# Reading a nanobody interface with a response regulator

The target is a DNA-binding response regulator from a Desulfobacteraceae bacterium.

Target sequence: MPPKRKIRVIVVDDETHVRTLIKSVISTMNCDIVGEAGNGRDAVSLFDELKPNMMLLDINMPLKSGKQALSEIKKTHPNAFIIMLTSLTDRETIEDCMALGASGLIRKDLPLDDMREVIKQTWKAYRESLQ

Starting nanobody (the binder), numbered sequentially along the chain: QVQLVETGGGLVQAGGSLRLSCAASGRTFAMITMAWFRQAPGTEREFVALIRIGGKTDYADSVKGRFVISRDNDKNMAYLQMNSLKSEDTAIYYCGAAYFYYGASYFGAKNVDYWGQGTQVTVSS

The predicted pose of the binder on its target:
């Protein structure tokens, strides 16, 4: 049987150790890391160039914030699947990301099993919405 | 806005069973923790049970072995199966959800981002 197609993922966070952690989680799933960025400007450029299936996008970054990047990407890619990464825990952050069209939100300090399950469930719901 | 709606409360004789349901609607971000709390008159709202999106559960000592929490992540539902009910289980039961909370060893009412309206459970002797 042919192998299932891997999900192409871009990881965006201005801290290298966070990108490494997230990539380790993604590597336990049927995914390929096709790009990385450390700021929102590069995130927008990479999304357009690489057209990934999924982007994991940090909120607080230099040059252009994750919220700004999310907004710009959603304008040109309305069906973009973007999960926001955050250290913030307040309701305002959740509501802002929802209003901007984020597909999900993950605290960076989640246990790896919880993080994988959030990604899995969010992706499943997205795929079902496309059918 | 996220809304949580509890159903399944009612009057039941001691030793009986009830199943509570909690339906989440509105915004659809994954809820890391879903939980049940309860409040009897003149008391503070107390923790009953929780279930994390990854399946880990925890229970208050007073309900261990009698109550079973479960969730259906695809439907954004949580359930509380309450067996061997006692009169001291009489309370308003509240569903709670947290989008972000990851507690190492403690999950309390302050960690809940959204609450349901509550459903009355009355256990008669």
């Amino acid at each position: 049987m042919p192998p299932k197609r891997k999900i192409r993922v871009i990881v965006v966070d201005d801290e290298t150790h966070v990108r490494t952690l997230i990539k380790s989680v993604i590597s336990t799933m049927n995914c390929d890391i096709v790009g990385e960025a450390g700021n929102g400007r590069d995130a927008v450029s990479l999304f357009d160039e690489l057209k990934p299936n999924m982007m994991l996008l940090d909120i607080n970054m230099p040059l252009k914030s994750g919220k700004q990047a999310l907004s710009e990407i959603k304008k040109t890619h309305p069906n973009a699947f973007i999960i926001m990464l955050t250290s913030l825990t307040d309701r305002e952050t959740i509501e802002d990301c929802m209003a901007l069209g984020a597909s999900g939100l993950i605290r960076k300090d989640l246990p790896l099993d919880d993080m994988r399950e959030v990604i899995k469930q969010t992706w499943k719901a997205y795929r079902e919405s496309l059918q | 806005q996220v809304q949580l709606v509890e159903t399944g409360g009612g009057l039941v004789q001691a030793g009986g069973s009830l199943r509570l349901s909690c339906a989440a609607s509105g915004r659809t971000f994954a809820m890391i923790t879903m939980a049940w709390f309860r409040q009897a008159p003149g008391t503070e709202r107390e923790f009953v049970a929780l279930i994390r999106i990854g399946g880990k559960t925890d229970y208050a000592d007073s309900v261990k072995g009698r109550f079973v929490i479960s969730r259906d992540n695809d439907k954004n539902m949580a359930y509380l199966q309450m067996n061997s009910l006692k009169s001291e289980d009489t309370a308003i039961y509240y569903c709670g959800a947290a989008y972000f909370y990851y507690g190492a060893s403690y999950f309390g009412a302050k960690n809940v981002d959204y609450w349901g309206q509550g459903t009355q459970v009355t256990v008669s002797s």

All structures and changes in binding described here come from calculation, not experiment.

## CDR1 and CDR3 at the target surface

Design 1. The starting nanobody is the reference. Its Phe29 (CDR1) lies against target Ile94, Cys97, Met98 and Ala102 through Leu105, while its Phe100 (CDR3) meets target Thr86, Thr89, Ile94, Leu105 and Arg107. What does F29L+F100L do?

Prediction: Affinity is essentially unchanged, and the reference stays. Leu29 reaches only target Met98, and Leu100 touches Thr89, Asp90 and Ile94. New contacts may compensate, including hydrogen bonds from binder Asn73 and Asp74 to target Glu117 and Gln121.

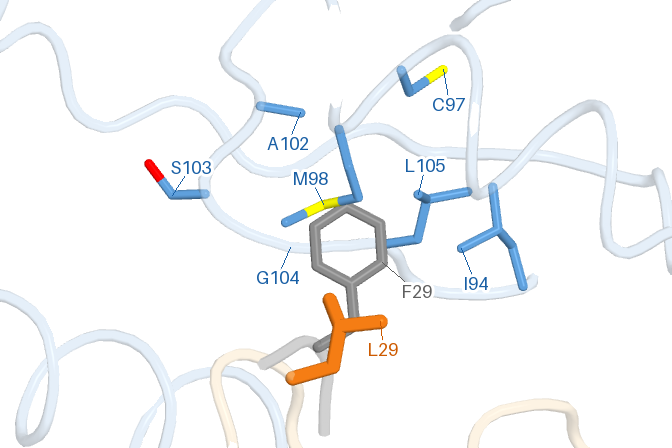
F29L beside target Ile94, Met98 and Leu105, with the old side chain gray, the new one orange and target residues blue. Dashes in these pictures mark polar contacts in a single prediction; the description keeps to bonds found in a majority of the models.

Design 2. Binder Asp113, in CDR3, hydrogen-bonds to target Arg91 through its backbone. How does D113G fare?

Prediction: The calculation disfavors it and finds no reliable binding arrangement. Glycine could make the same backbone bond, so the side chain may matter, perhaps by steadying the loop or placing negative charge near the arginine.

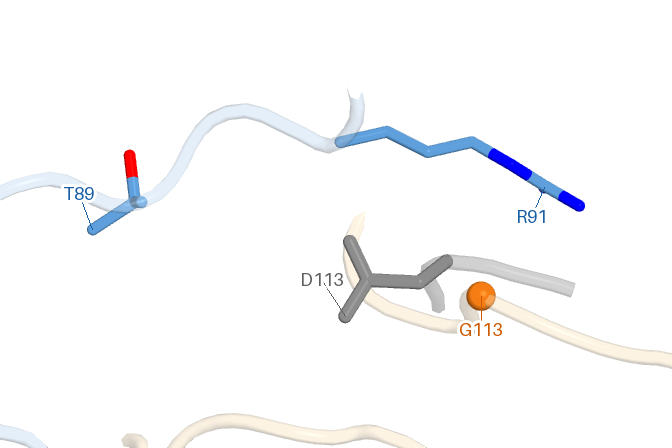
D113G beside target Thr89 and Arg91.

## CDR2 and the loops around it

Design 3. Binder Ala30 (CDR1) touches target Val118, and binder Ile53 (CDR2) rests on target Asp114, Glu117, Val118 and Gln121. What follows from A30G+I53R?

Prediction: The pair is predicted to destabilize the complex, and the binder's placement becomes uncertain. Both replacements alter nonpolar contact with target Val118, but their effects cannot be separated here.

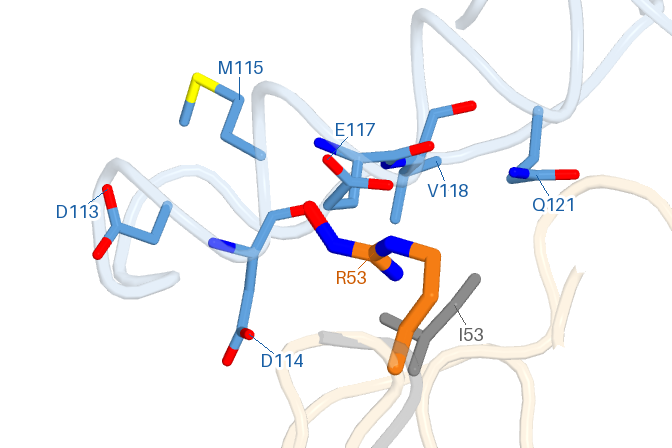
I53R with target Asp114, Glu117, Val118 and Gln121.

Design 4. Binder Ile32, in CDR1, sits against target Leu110 and Val118. What happens with I32L+I53R, which changes both isoleucines touching that valine?

Prediction: Predicted affinity is lower, with no dependable model of the complex. Leucine keeps the size of isoleucine but branches differently. Its own effect is unknown, since the arginine could account for the result.

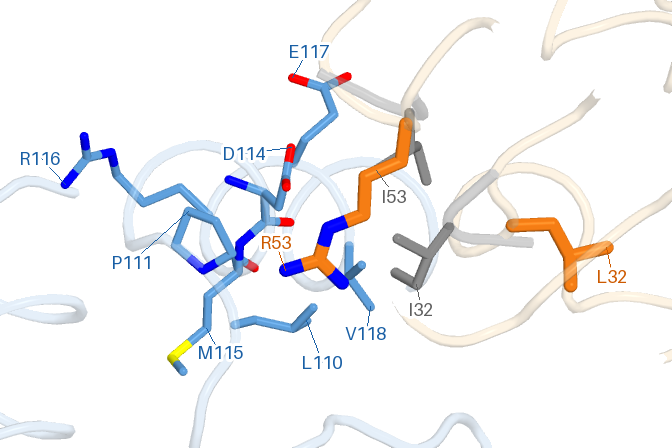
I32L+I53R laid onto the earlier design's pose, near target Leu110, Asp114 and Val118.

Design 5. The neighbors of binder Ile53 include acidic target Asp114 and Glu117 as well as nonpolar Val118. What does I53R do alone?

Prediction: It brings a predicted loss, again without a settled binding arrangement. Nearby acids apparently do not make this a good site for arginine. A compact, branched side chain probably fits against the helix better than a long, flexible one.

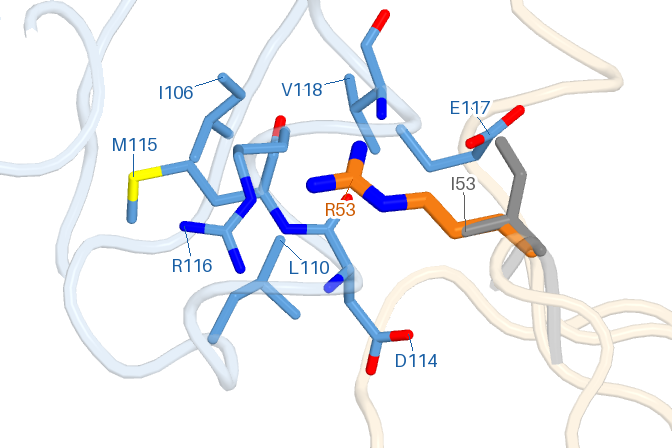
I53R laid onto the earlier design's pose, near target Asp114, Glu117 and Val118.

Design 6. In CDR3, binder Ser105 has no consistent target contact, while binder Asp113 has its backbone bond to target Arg91. How does S105D+D113L compare with the reference?

Prediction: It is disfavored by the calculation, and no trustworthy placement emerges. Losing the acid near target Arg91 could contribute, as could the charge added at binder position 105.

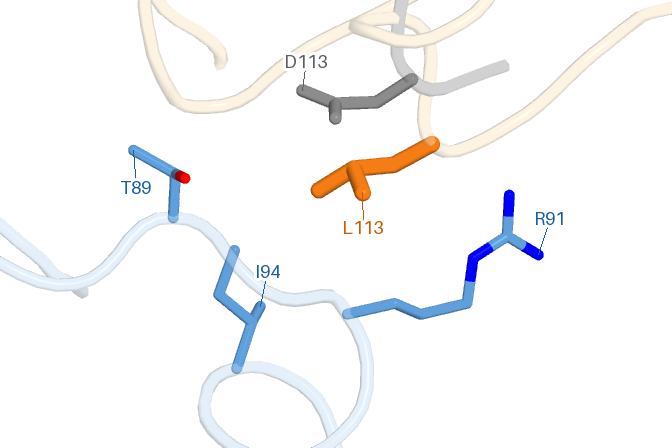
D113L beside target Thr89, Arg91 and Ile94.

Design 7. Binder Gly54, in CDR2, only grazes target Asp114 and Glu117. What is the effect of G54L?

Prediction: The replacement is predicted to destabilize the complex, whose geometry is left unresolved. Leucine may be too bulky this close to the helix, and it offers the acids no polar partner.

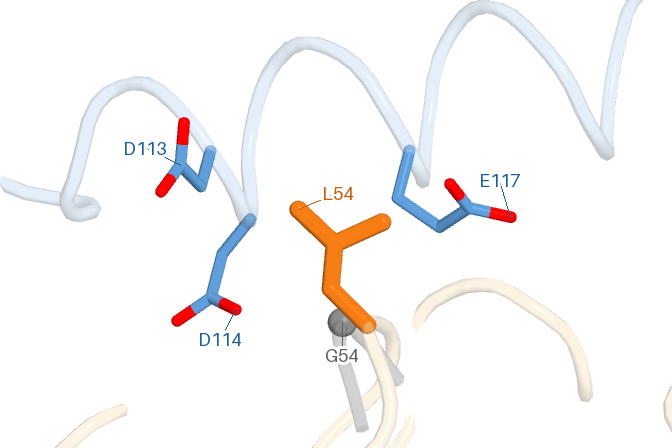
G54L laid onto the earlier design's pose, near target Asp113, Asp114 and Glu117.

## CDR1 and the middle of CDR3

Design 8. Binder Phe29 covers the largely nonpolar target patch that includes Ile94, Cys97, Met98 and Leu105. What does F29V do there?

Prediction: Predicted affinity falls, and the binder cannot be placed reliably. Valine is probably too short to fill the site. The longer leucine is tolerated in design 1, though alongside another replacement.

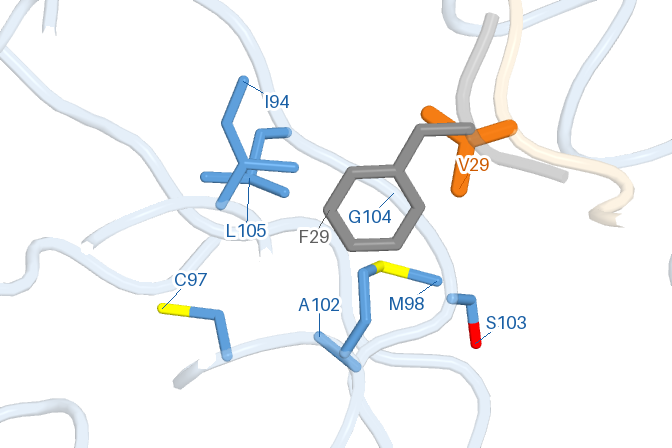
F29V with target Ile94, Cys97, Met98 and Leu105.

Design 9. Binder Ala30 contacts target Val118, while binder Tyr102 (CDR3) brushes target Arg107, Asp109 and Leu110. What comes of A30V+Y102D?

Prediction: There is a large predicted gain, and this design becomes the reference. Val30 reaches target Gln121 and Thr122 as well as Val118, and binder Asp74 gains a hydrogen bond to Gln121. Binder Asp102 has no lasting contact. Fuller packing by valine is a plausible reason, but removing the tyrosine may also help.

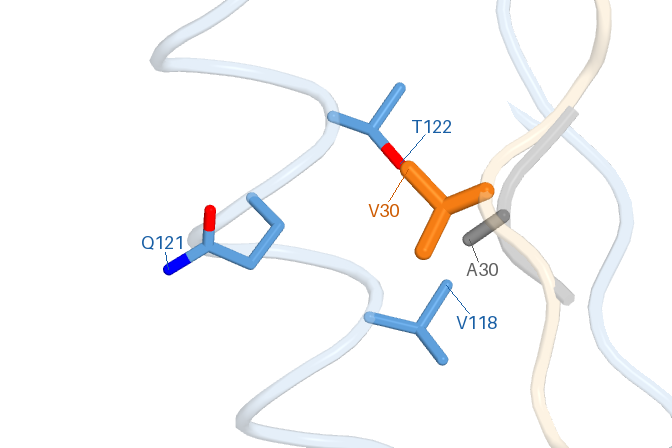
A30V beside target Val118, Gln121 and Thr122.

Design 10. The reference now carries Asp102, which has no regular partner on the target. How does D102N change things?

Prediction: It is predicted to stabilize the complex and is carried forward with Val30. Asn102 hydrogen-bonds to target Asp109, and binder Phe100 adds a backbone bond to target Arg107. The neutral amide can donate a hydrogen bond where aspartate would face a like charge. This seems to outweigh the losses, which include Val30's contact with target Val118 and a salt bridge between binder Asp113 and target Arg91.

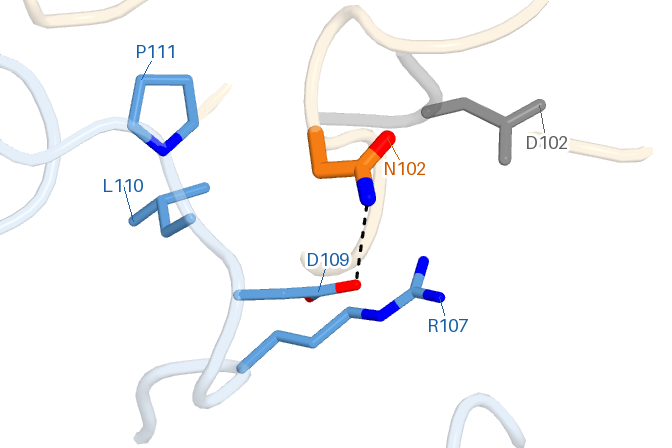
D102N near target Arg107, Asp109 and Leu110, with the old binder laid onto the new pose.

## The helices around target Arg91 and Asp114

Design 11. Binder Ile53 still spans target Asp114, Glu117, Val118 and Gln121. What happens with another nonpolar side chain, I53M?

Prediction: Predicted affinity is much lower. Met53 keeps only target Val118 and Gln121, and binder Phe29 loses Ile94, Cys97 and Met98. Isoleucine's shape may help seat the whole binder, so nonpolar character alone appears insufficient.

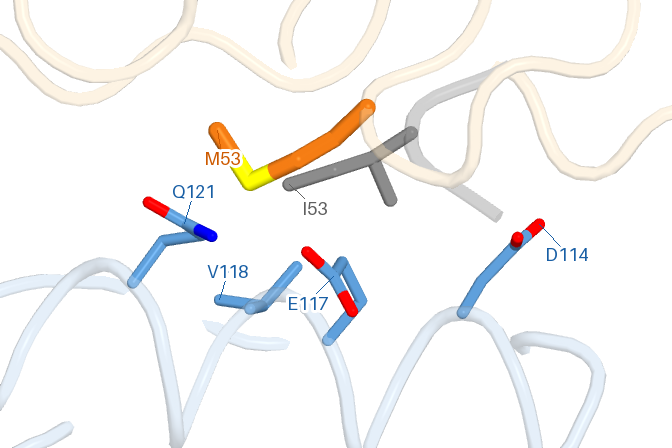
I53M with target Asp114, Glu117, Val118 and Gln121.

Design 12. Binder Asp113 now touches target Ile94 in addition to its backbone bond with Arg91. How does D113V fare?

Prediction: The calculation disfavors it. Val113 contacts both target residues but lacks the hydrogen bond, and binder Phe100 loses target Thr89, Asp90 and Ile94. Aspartate may help hold CDR3 in position.

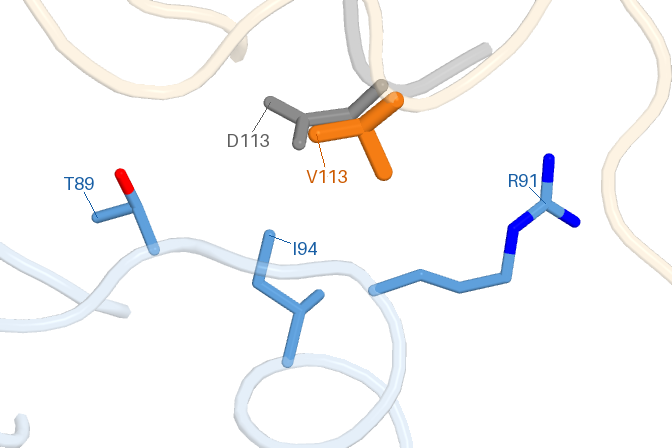
D113V beside target Thr89, Arg91 and Ile94.

Design 13. Binder Phe29 occupies the patch around target Met98, and binder Tyr99 (CDR3) leans on target Ile94. What is the result of F29W+Y99V?

Prediction: The result is a predicted loss. Trp29 keeps most of the patch and hydrogen-bonds to the backbone of target Ala102, but neither new residue holds contact with Ile94. Binder Phe100 also loses target Asp90 and Arg107. New polar bonds elsewhere apparently fail to compensate, and either replacement could be responsible.

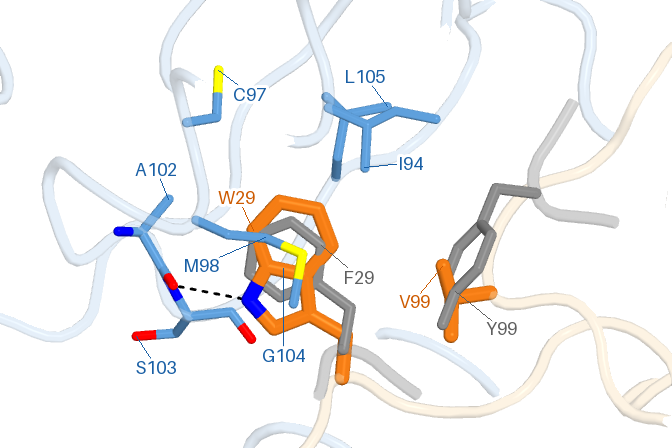
F29W+Y99V with target Ile94, Met98, Ala102 and Leu105.

Design 14. In the reference, binder Gly54 makes a backbone hydrogen bond to target Asp114. What does G54A do?

Prediction: Predicted affinity is higher, so the new reference has Ala54, Val30 and Asn102. Alanine keeps the bond and adds packing against target Asp113 and Asp114. A methyl group probably fills a space too small for the leucine of design 7.

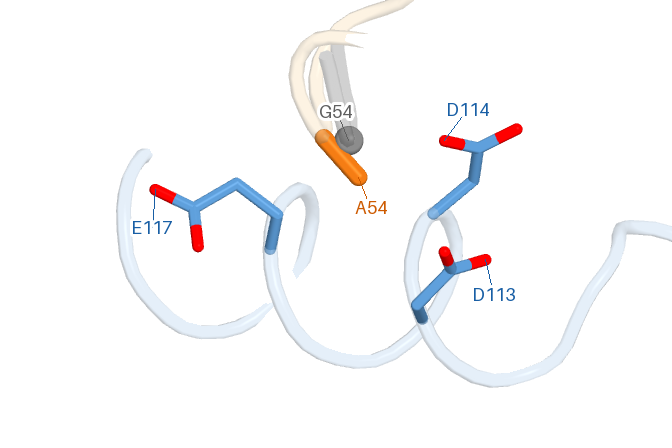
G54A beside target Asp113, Asp114 and Glu117.

Design 15. Binder Ala54 nestles against target Asp113 and Asp114, while the binder's own Asp113 meets target Arg91 and Ile94. What follows from A54N+D113L?

Prediction: The pair is predicted to destabilize the complex strongly. Asn54 hydrogen-bonds to target Asp114 but lacks alanine's packing. Leu113 keeps the backbone bond to target Arg91, yet both it and binder Phe100 lose Ile94. Looser packing at either site could explain the result.

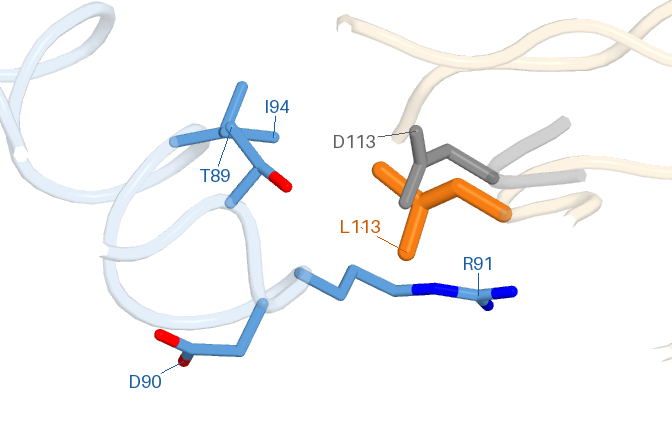
D113L with target Thr89, Asp90, Arg91 and Ile94.

Design 16. With binder Ala54 against target Asp113 and Asp114, and binder Tyr99 against target Ile94, how does A54D+Y99W compare?

Prediction: A large loss is predicted. Trp99 still touches target Ile94, but Asp54 puts a negative charge close to target Asp114, and binder Arg52 and Ile53 lose their packing on that residue. Repulsion is a likely cause, although the tryptophan is not tested alone.

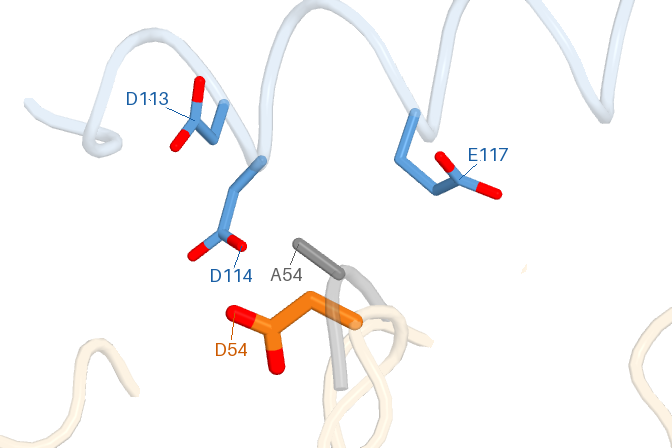
A54D beside target Asp113, Asp114 and Glu117.

Design 17. Binder Arg27 (CDR1) has no persistent target contact, whereas binder Arg52 (CDR2) lies against target Asp114 and forms a salt bridge with it. What does R27G+R52N do?

Prediction: It is strongly disfavored by the calculation, with no credible binding arrangement. The shorter, neutral asparagine cannot make the salt bridge, which may explain the loss. Glycine could also loosen CDR1.

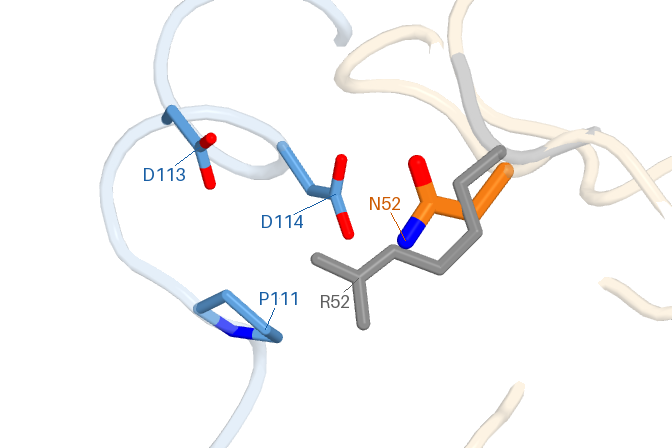
R52N laid onto the earlier design's pose, near target Pro111, Asp113 and Asp114.

Design 18. Binder Tyr114, at the end of CDR3, rests on target Arg91 and Ile94. What is the effect of removing its hydroxyl with Y114F?

Prediction: Predicted affinity is lower. Phe114 keeps target Arg91 but loses Ile94. The hydroxyl may help position the ring, although no hydrogen bond to the target accounts for this.

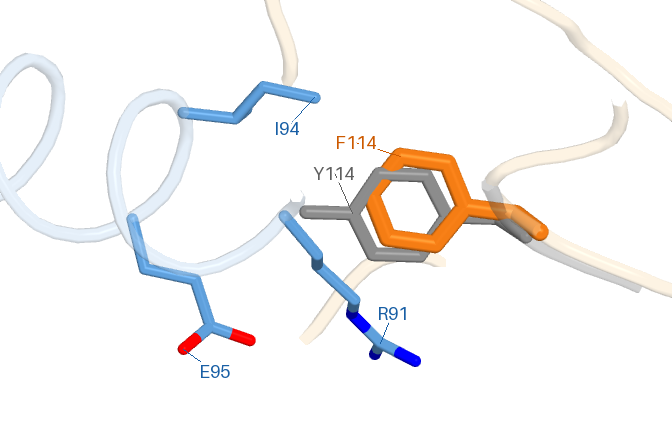
Y114F beside target Arg91, Ile94 and Glu95.

## What the target asks of a binder

The best design overall is design 14, which differs from the start by A30V+G54A+Y102N. Its predicted affinity is much higher than that of the starting nanobody, and its interface is modelled with confidence.

Final sequence: QVQLVETGGGLVQAGGSLRLSCAASGRTFVMITMAWFRQAPGTEREFVALIRIAGKTDYADSVKGRFVISRDNDKNMAYLQMNSLKSEDTAIYYCGAAYFYNGASYFGAKNVDYWGQGTQVTVSS

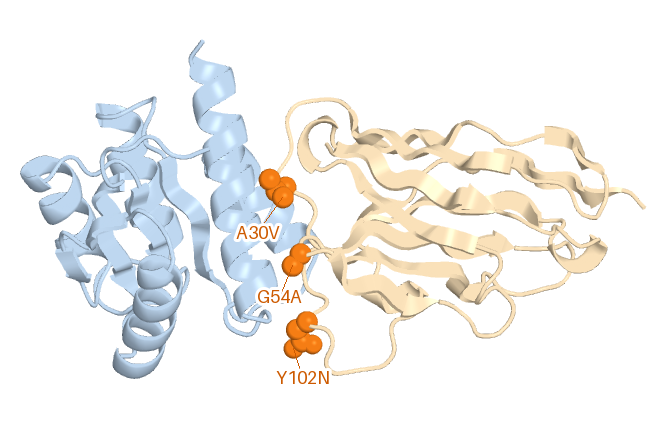
The whole final complex, with the target pale blue, the binder pale orange and side chains that differ from the start as orange spheres.

The predictions favor broad nonpolar coverage of the target surface around Ile94, Met98 and Leu105. Binder Phe29 and Phe100 supply it, with Tyr99 and Tyr114 also on Ile94. Leucines at 29 and 100 are tolerated together, but valine at 29 and phenylalanine at 114 are disfavored.

Along the target helix bearing Val118 and Gln121, the calculations favor compact, branched side chains: binder Ile53 and probably Val30, with Ile32 alongside. Arginine and methionine at 53 both lower predicted affinity.

At the target's acidic residues, the favored partners are binder Arg52 for a salt bridge to Asp114, a small Ala54 beside it, and a neutral hydrogen-bond donor, Asn102, facing Asp109. Binder Asp74 pairs with target Lys124, and binder Asp113 is best kept near target Arg91, since every design replacing it shows a predicted loss. The predictions argue against bulk at binder position 54, against negative charge facing the target's acids, and against giving up close packing for an extra polar bond.